Researcher: The surface this minibinder covers is a patch of strands and loops, with exposed phenylalanines flanked by acidic side chains, on a protein of peptidase inhibitor family I36.

The target sequence is: MRYRTVASYAPAAAALLVLAMPTGTAQAATGTFFYHEQPGDLERSLTNPADNTCFNLGNGGGRISNQTNRVANVYFQSNCSGGIFGFFNPGDNGTLPEYHSVRFTEFPP

The starting binder, 73 residues long, is: SRRERLFEEAKETYEYAYKIMKNDEDWKNRLLSLKKYFDFLKKNPVENDLIRFIKVAKNTIANFEEDKAKENQ

This is the structural model for those sequences.
Amino acid sequence: MRYRTVASYAPAAAALLVLAMPTGTAQAATGTFFYHEQPGDLERSLTNPADNTCFNLGNGGGRISNQTNRVANVYFQSNCSGGIFGFFNPGDNGTLPEYHSVRFTEFPP
Amino acid sequence: SRRERLFEEAKETYEYAYKIMKNDEDWKNRLLSLKKYFDFLKKNPVENDLIRFIKVAKNTIANFEEDKAKENQ
């Protein structure tokens, strides 16, 4: 029988967590990604969005203007699923009928 | 015109995607997205949007065909 829960090595680990600042120092796009939500053609935006992070856009539909320095990869479904529905290079504009999420990358997929 | 050639290419590309993917349960949401985009382009055939669609549709077809080729090996 072994009930020995002697894993009492927590002291140093707890102290080191204070120093474990993020290894994922967030890289972020510079600029603004403009999109629209339906109904109502409501202009929305994401300012300086974090790189490689999925942003849900709600009921996205209509004009997109990517005024960031990153590629905007726009998806048909939320959570960056359903495959890329379109991508917009820095400065690019266009219209998509329906979209629900976006992810910003340095290079197109 | 260039727009007319692009629209014909978009139409042919979508029709091929539909033909090969229409009965595939795992790919139905991707096909739905292409259909919705192409239906929009029929009413709003802006050149840059047509180019964007063709790239996405061709990439989708290539991924589908690669997936099915692996199943047959």

Modeller: The binder meets that patch with its second and third helices. All structures and outcomes here are computed, not measured, so real binding may differ.

Researcher: Binder Arg52, on helix 3, touches target Gly86 and Phe88, hydrogen-bonds to the Phe87 backbone and forms a salt bridge with Asp92. Would p.Arg52Leu tighten or loosen the grip?

Modeller: Loosen it greatly, in the prediction, leaving no reliable pose. Leucine's inability to make either polar link is the likely cause.

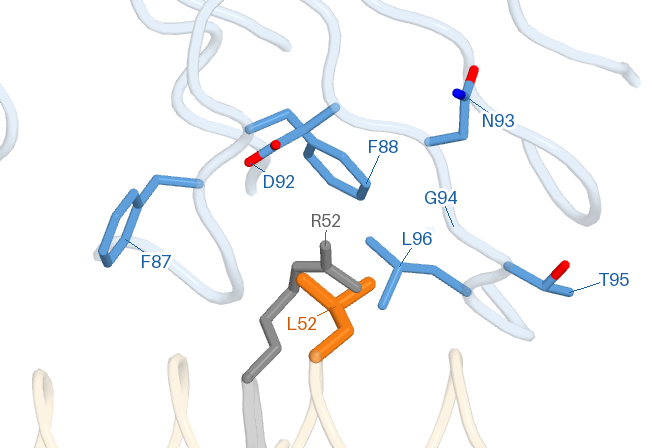
Replacement p.Arg52Leu, old side chain gray and new orange, with target residues including Phe87, Phe88 and Asp92 in blue. The close-ups each come from a single predicted structure, whose polar contacts are dashed; the text goes by what most predictions agree on, which may be fewer bonds.

Researcher: Binder Tyr37, on helix 2, rests against target Phe85 and Leu96. Predict how p.Tyr37Leu affects complex formation.

Modeller: It is predicted to be disfavoured. Leucine keeps both partners and adds target Pro97, while binder Val56 gains target Phe87, so the contacts don't explain the drop.

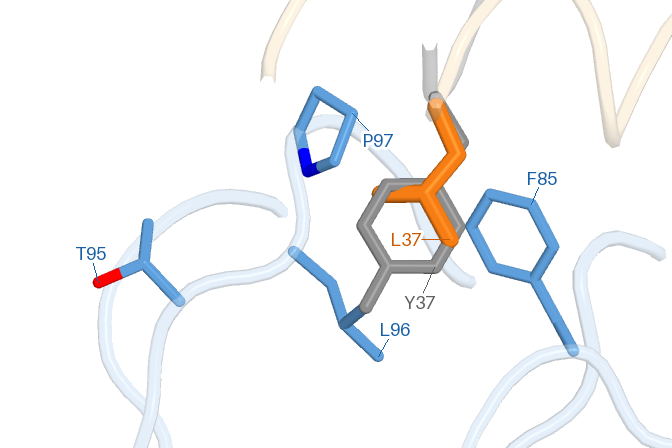
Replacement p.Tyr37Leu beside target Phe85, Leu96 and Pro97.

Researcher: Binder Ser33, on helix 2, sits against target Phe76 and Phe85. Does p.Ser33Gly improve affinity?

Modeller: Yes, predicted affinity improves greatly, and this mutant becomes the baseline. Glycine only grazes the rings; binder Asn29 gains target Gln77, though binder Arg52 loses its salt bridge. Removing the side chain probably lets the helix settle more comfortably over the aromatic surface.

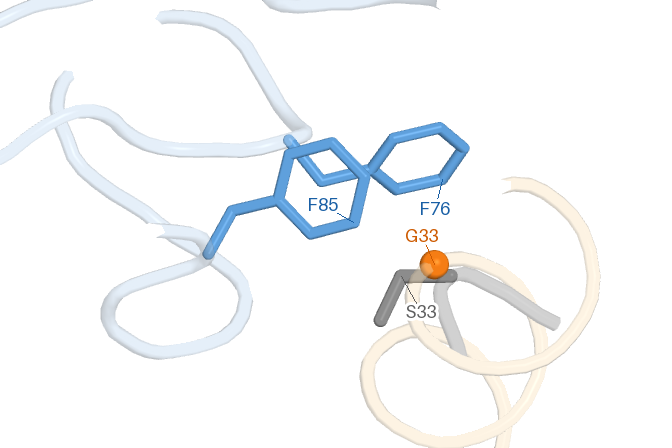
Replacement p.Ser33Gly beside target Phe76 and Phe85.

Researcher: Binder Phe40, on helix 2, covers target Thr95 and Pro97. Is the p.Phe40Asn mutant worse than the baseline?

Modeller: Yes, it is expected to bind far worse, and its placement is uncertain. Small, polar asparagine is probably a poor cover for this largely nonpolar spot.

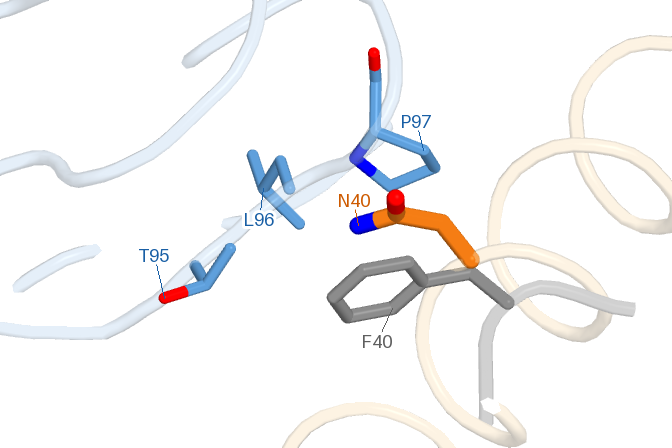
Mutant p.Phe40Asn laid onto the baseline's pose, beside target Thr95, Leu96 and Pro97.

Researcher: Binder Lys36, on helix 2, lies along target Phe76 and forms a salt bridge with Glu98. What consequence does p.Lys36Gln have?

Modeller: Modelled binding becomes much weaker, with no dependable pose. Neutral glutamine cannot form the salt bridge, which may contribute.

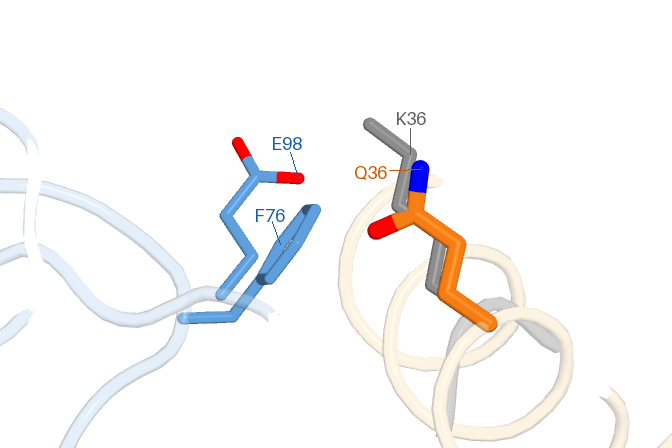
Replacement p.Lys36Gln beside target Phe76 and Glu98.

Researcher: I'm considering ordering p.Phe40Met, which replaces the binder's ring over target Thr95 and Pro97. Does it bind better or worse?

Modeller: Better, by prediction, so it joins the baseline. Methionine keeps both contacts and adds target Leu96. Its flexible, nonpolar chain may follow the surface more closely than a rigid ring.

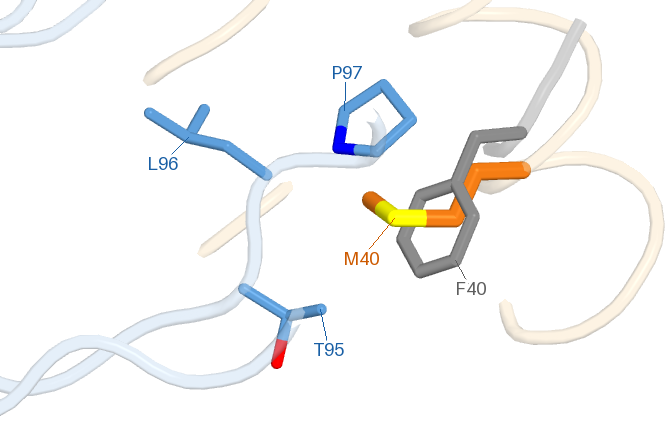
Replacement p.Phe40Met beside target Thr95, Leu96 and Pro97.

Researcher: Binder Gly33 just brushes target Phe76 and Phe85. Would p.Gly33Arg tighten or loosen the grip?

Modeller: The computed grip loosens sharply. Arginine touches target Phe76 and Gly82 and hydrogen-bonds to the latter's backbone, but binder Arg30 loses Gly82 and binder Leu32 loses Phe76. The added bulk seems to displace its neighbours.

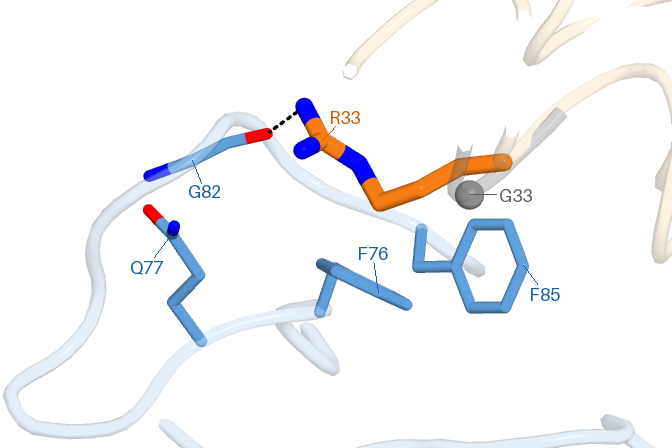
Replacement p.Gly33Arg beside target Phe76, Gly82 and Phe85.

Researcher: Binder Arg52 now hydrogen-bonds to the target backbone at Phe87 and Asn93 and leans on Phe88. What do you predict for p.Arg52Asp?

Modeller: Complex formation is predicted to be strongly disfavoured, and no convincing arrangement emerges. Aspartate cannot donate those hydrogen bonds and may repel target Asp92.

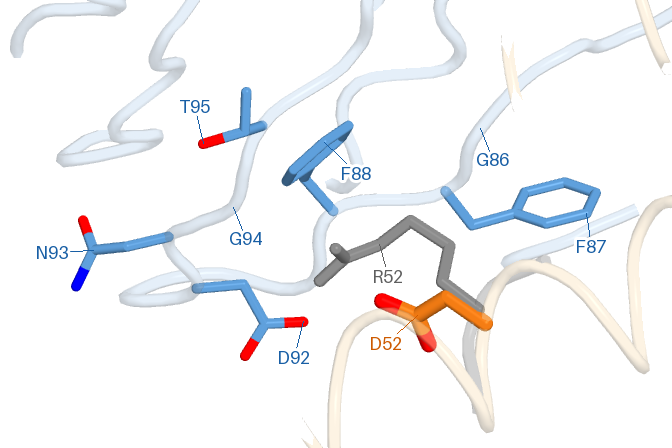
Mutant p.Arg52Asp laid onto the baseline's pose, beside target Phe87, Phe88, Asp92 and Asn93.

Researcher: Binder Lys36 now touches target Pro97 as well as Phe76, and still pairs with Glu98. Does p.Lys36Arg improve affinity?

Modeller: No, predicted affinity drops steeply. Arginine retains Phe76 and the salt bridge but loses Pro97. Charge alone appears insufficient; the broad guanidinium group may fit less well than lysine's compact tip.

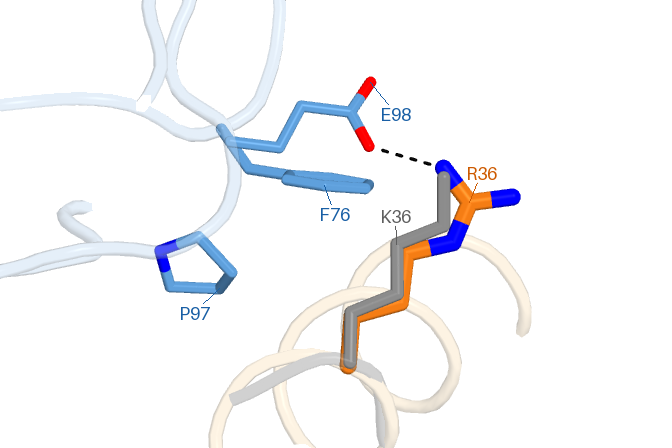
Replacement p.Lys36Arg beside target Phe76, Pro97 and Glu98.

Researcher: Binder Asn59, on helix 3, has no lasting contact with the target. Is the binder worse after p.Asn59Met?

Modeller: No, it is predicted to bind better, and the replacement is carried forward. Methionine reaches target Pro109, probably extending the nonpolar interface.

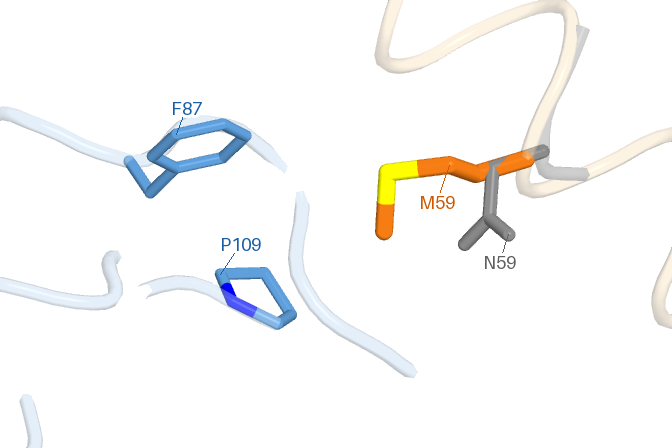
Replacement p.Asn59Met beside target Phe87 and Pro109.

Researcher: Binder Arg30, on helix 2, touches Gly82 in a target loop and hydrogen-bonds to its backbone. What follows from p.Arg30His?

Modeller: Computed binding becomes weaker. Histidine still touches Gly82, but the hydrogen bond moves to the backbone of target Gly83. Binder Lys36 loses target Pro97, while binder Val56 gains target Gly86. The shorter side chain may shift how the binder sits.

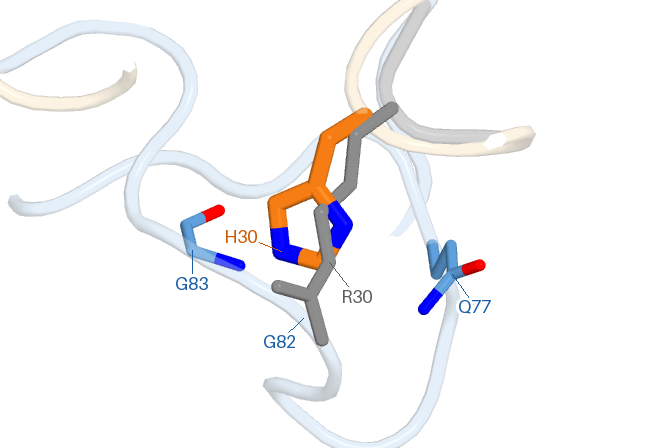
Replacement p.Arg30His beside target Gln77, Gly82 and Gly83.

Researcher: Suppose I order p.Gly33Phe, where the binder's glycine skims target Phe76 and Phe85. Better or worse?

Modeller: Worse; expected binding drops. The ring meets target Phe76, Ile84 and Pro97, and binder Arg30 and Thr60 also reach Ile84. However, Arg30 no longer rests against target Gly82, and binder Tyr37 leaves target Phe85. The new nonpolar contacts probably repay only part of the cost of making room.

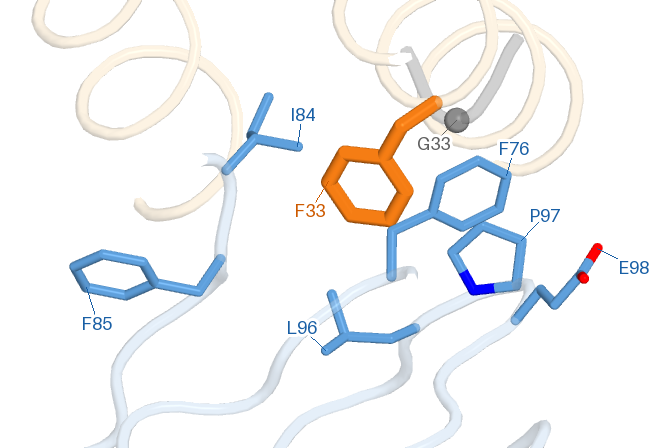
Replacement p.Gly33Phe beside target Phe76, Ile84, Phe85 and Pro97.

Researcher: Binder Lys36 spans target Phe76, Pro97 and Glu98. Would p.Lys36Ile tighten or loosen the grip?

Modeller: Loosen it a great deal, as modelled. Isoleucine keeps Phe76 and Pro97 but gives up the salt bridge. Binder Arg52 regains its bridge to target Asp92 and binder Met59 gains target Ile84, without making up the loss. This position seems to need lysine's charge and shape together.

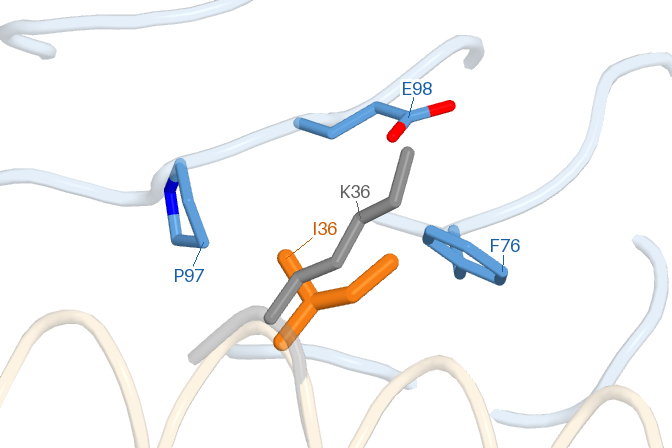
Replacement p.Lys36Ile beside target Phe76, Pro97 and Glu98.

Researcher: Binder Leu32, on helix 2, leans on target Phe76. Predict the effect of p.Leu32Arg.

Modeller: Complex formation is predicted to be essentially unaffected, so leucine stays. Arginine also touches Phe76, perhaps through the nonpolar part of its chain.

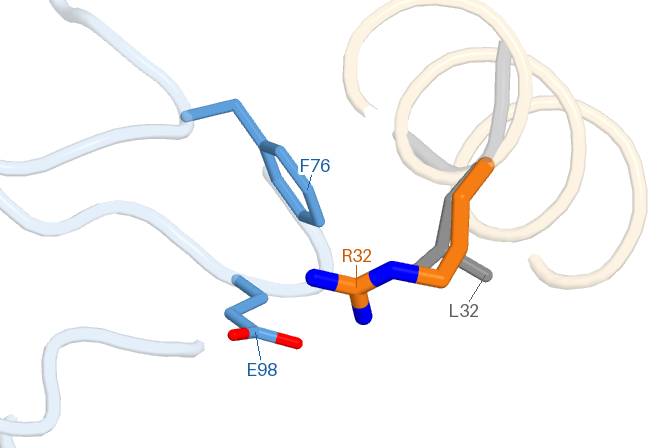
Replacement p.Leu32Arg beside target Phe76 and Glu98.

Researcher: Binder Gly33 makes only glancing contact with target Phe76 and Phe85. Does p.Gly33Asn improve affinity?

Modeller: No, computed affinity falls sharply. Asparagine contacts both rings, but binder Arg30 no longer lies against target Gly82, nor binder Leu32 against Phe76. Even a modest side chain seems to wedge the helix away.

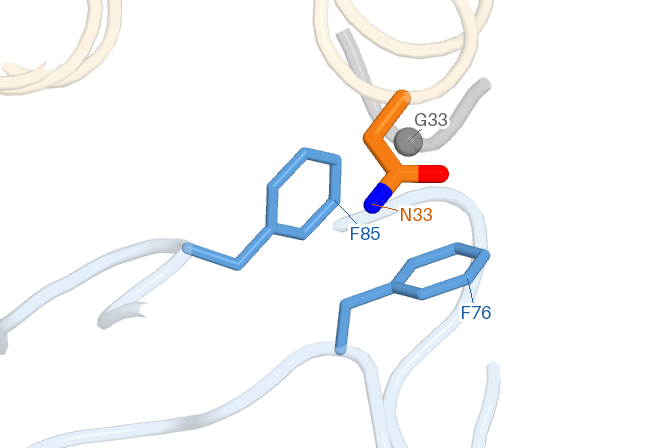
Replacement p.Gly33Asn beside target Phe76 and Phe85.

Researcher: Binder Arg52 holds the target backbone at Phe87 and Asn93 while touching Phe88. Is the binder worse after p.Arg52Phe?

Modeller: Yes, far worse in the prediction, without a trustworthy pose. The ring supplies bulk but no hydrogen-bond donors, which this site probably requires.

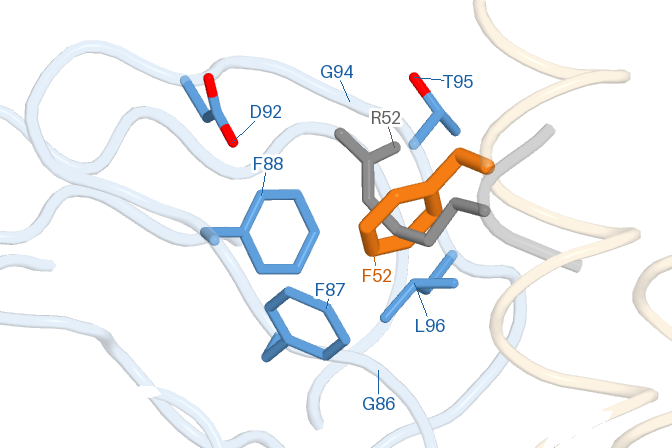
Replacement p.Arg52Phe beside target Phe87, Phe88 and Asp92.

Researcher: What consequence does p.Leu32Ile have, where the binder's leucine meets target Phe76?

Modeller: Practically none for predicted binding, and the baseline stands. Isoleucine keeps the contact, suggesting that exact shape matters little here.

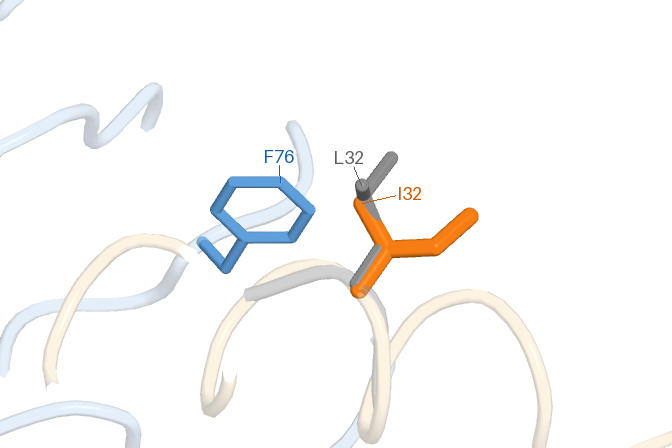
Replacement p.Leu32Ile beside target Phe76.

Researcher: Binder Lys35, on helix 2, has no consistent partner on the target. If I order p.Lys35Glu, is binding better or worse?

Modeller: Neither; it is expected to be about the same, so lysine stays. Glutamate finds no regular partner either, although binder Asn29 gains a hydrogen bond to target Gln77. The reversed charge probably lies too far from the interface to matter.

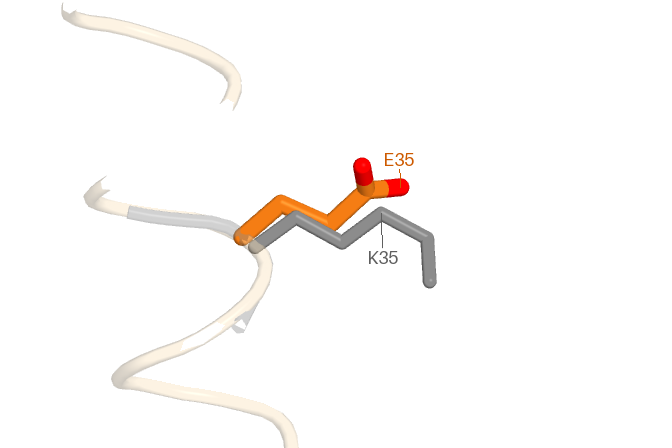
Replacement p.Lys35Glu, with no target residue near enough to draw.

Researcher: Binder Asn29, on helix 2, rests on target Gln77. Would p.Asn29Ser tighten or loosen the grip?

Modeller: Neither, by prediction, and asparagine is retained. Serine only brushes target Phe76 and Gln77, so this edge contact appears to contribute little.

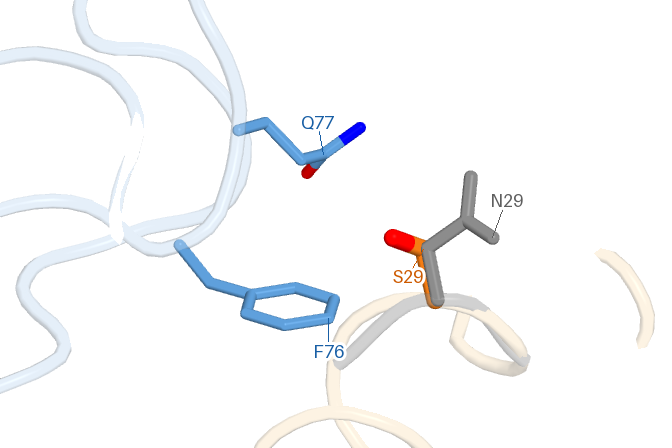
Replacement p.Asn29Ser beside target Phe76 and Gln77.

Researcher: Which design comes out best overall?

Modeller: The one carrying p.Ser33Gly + p.Phe40Met + p.Asn59Met. It is predicted to bind far better than the start, with a confidently modelled interface.

Its sequence is: SRRERLFEEAKETYEYAYKIMKNDEDWKNRLLGLKKYFDMLKKNPVENDLIRFIKVAKMTIANFEEDKAKENQ

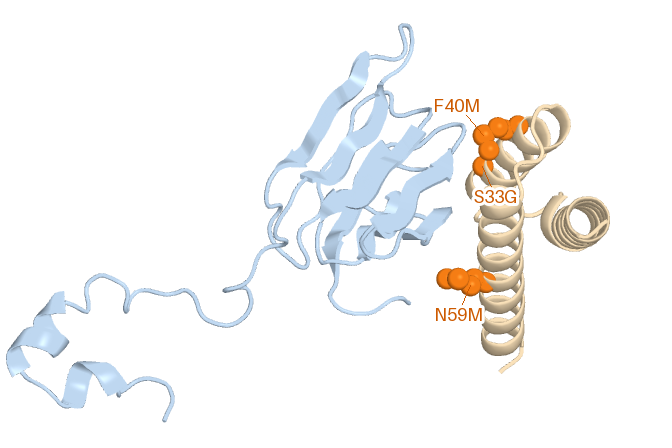
The whole final complex, target pale blue and binder pale orange, with side chains that differ from the start as orange spheres.

Researcher: What does this target want from a binder?

Modeller: On binder helix 2, the predictions favour glycine at 33, leaving room for target Phe76 and Phe85, and lysine at 36, lying across target Phe76 and Pro97 to pair with Glu98. They prefer arginine to histidine at 30, against the target's Gly82 backbone. Around target Leu96 and Pro97, they prefer tyrosine to leucine at 37, and flexible, nonpolar methionine at 40.

On helix 3, they favour arginine at 52, donating hydrogen bonds to the backbone of the target's strands, and methionine at 59, reaching target Pro109. Binder Asn48 and Asp49 also bond to the target backbone, and binder Val56 covers target Phe85, though no mutant tests them.

Binder positions 29, 32 and 35 tolerate the replacements tried. The predictions argue against adding a side chain at 33, putting a small polar residue at 40, removing the donors at 52, or exchanging Lys36, even for another positive residue.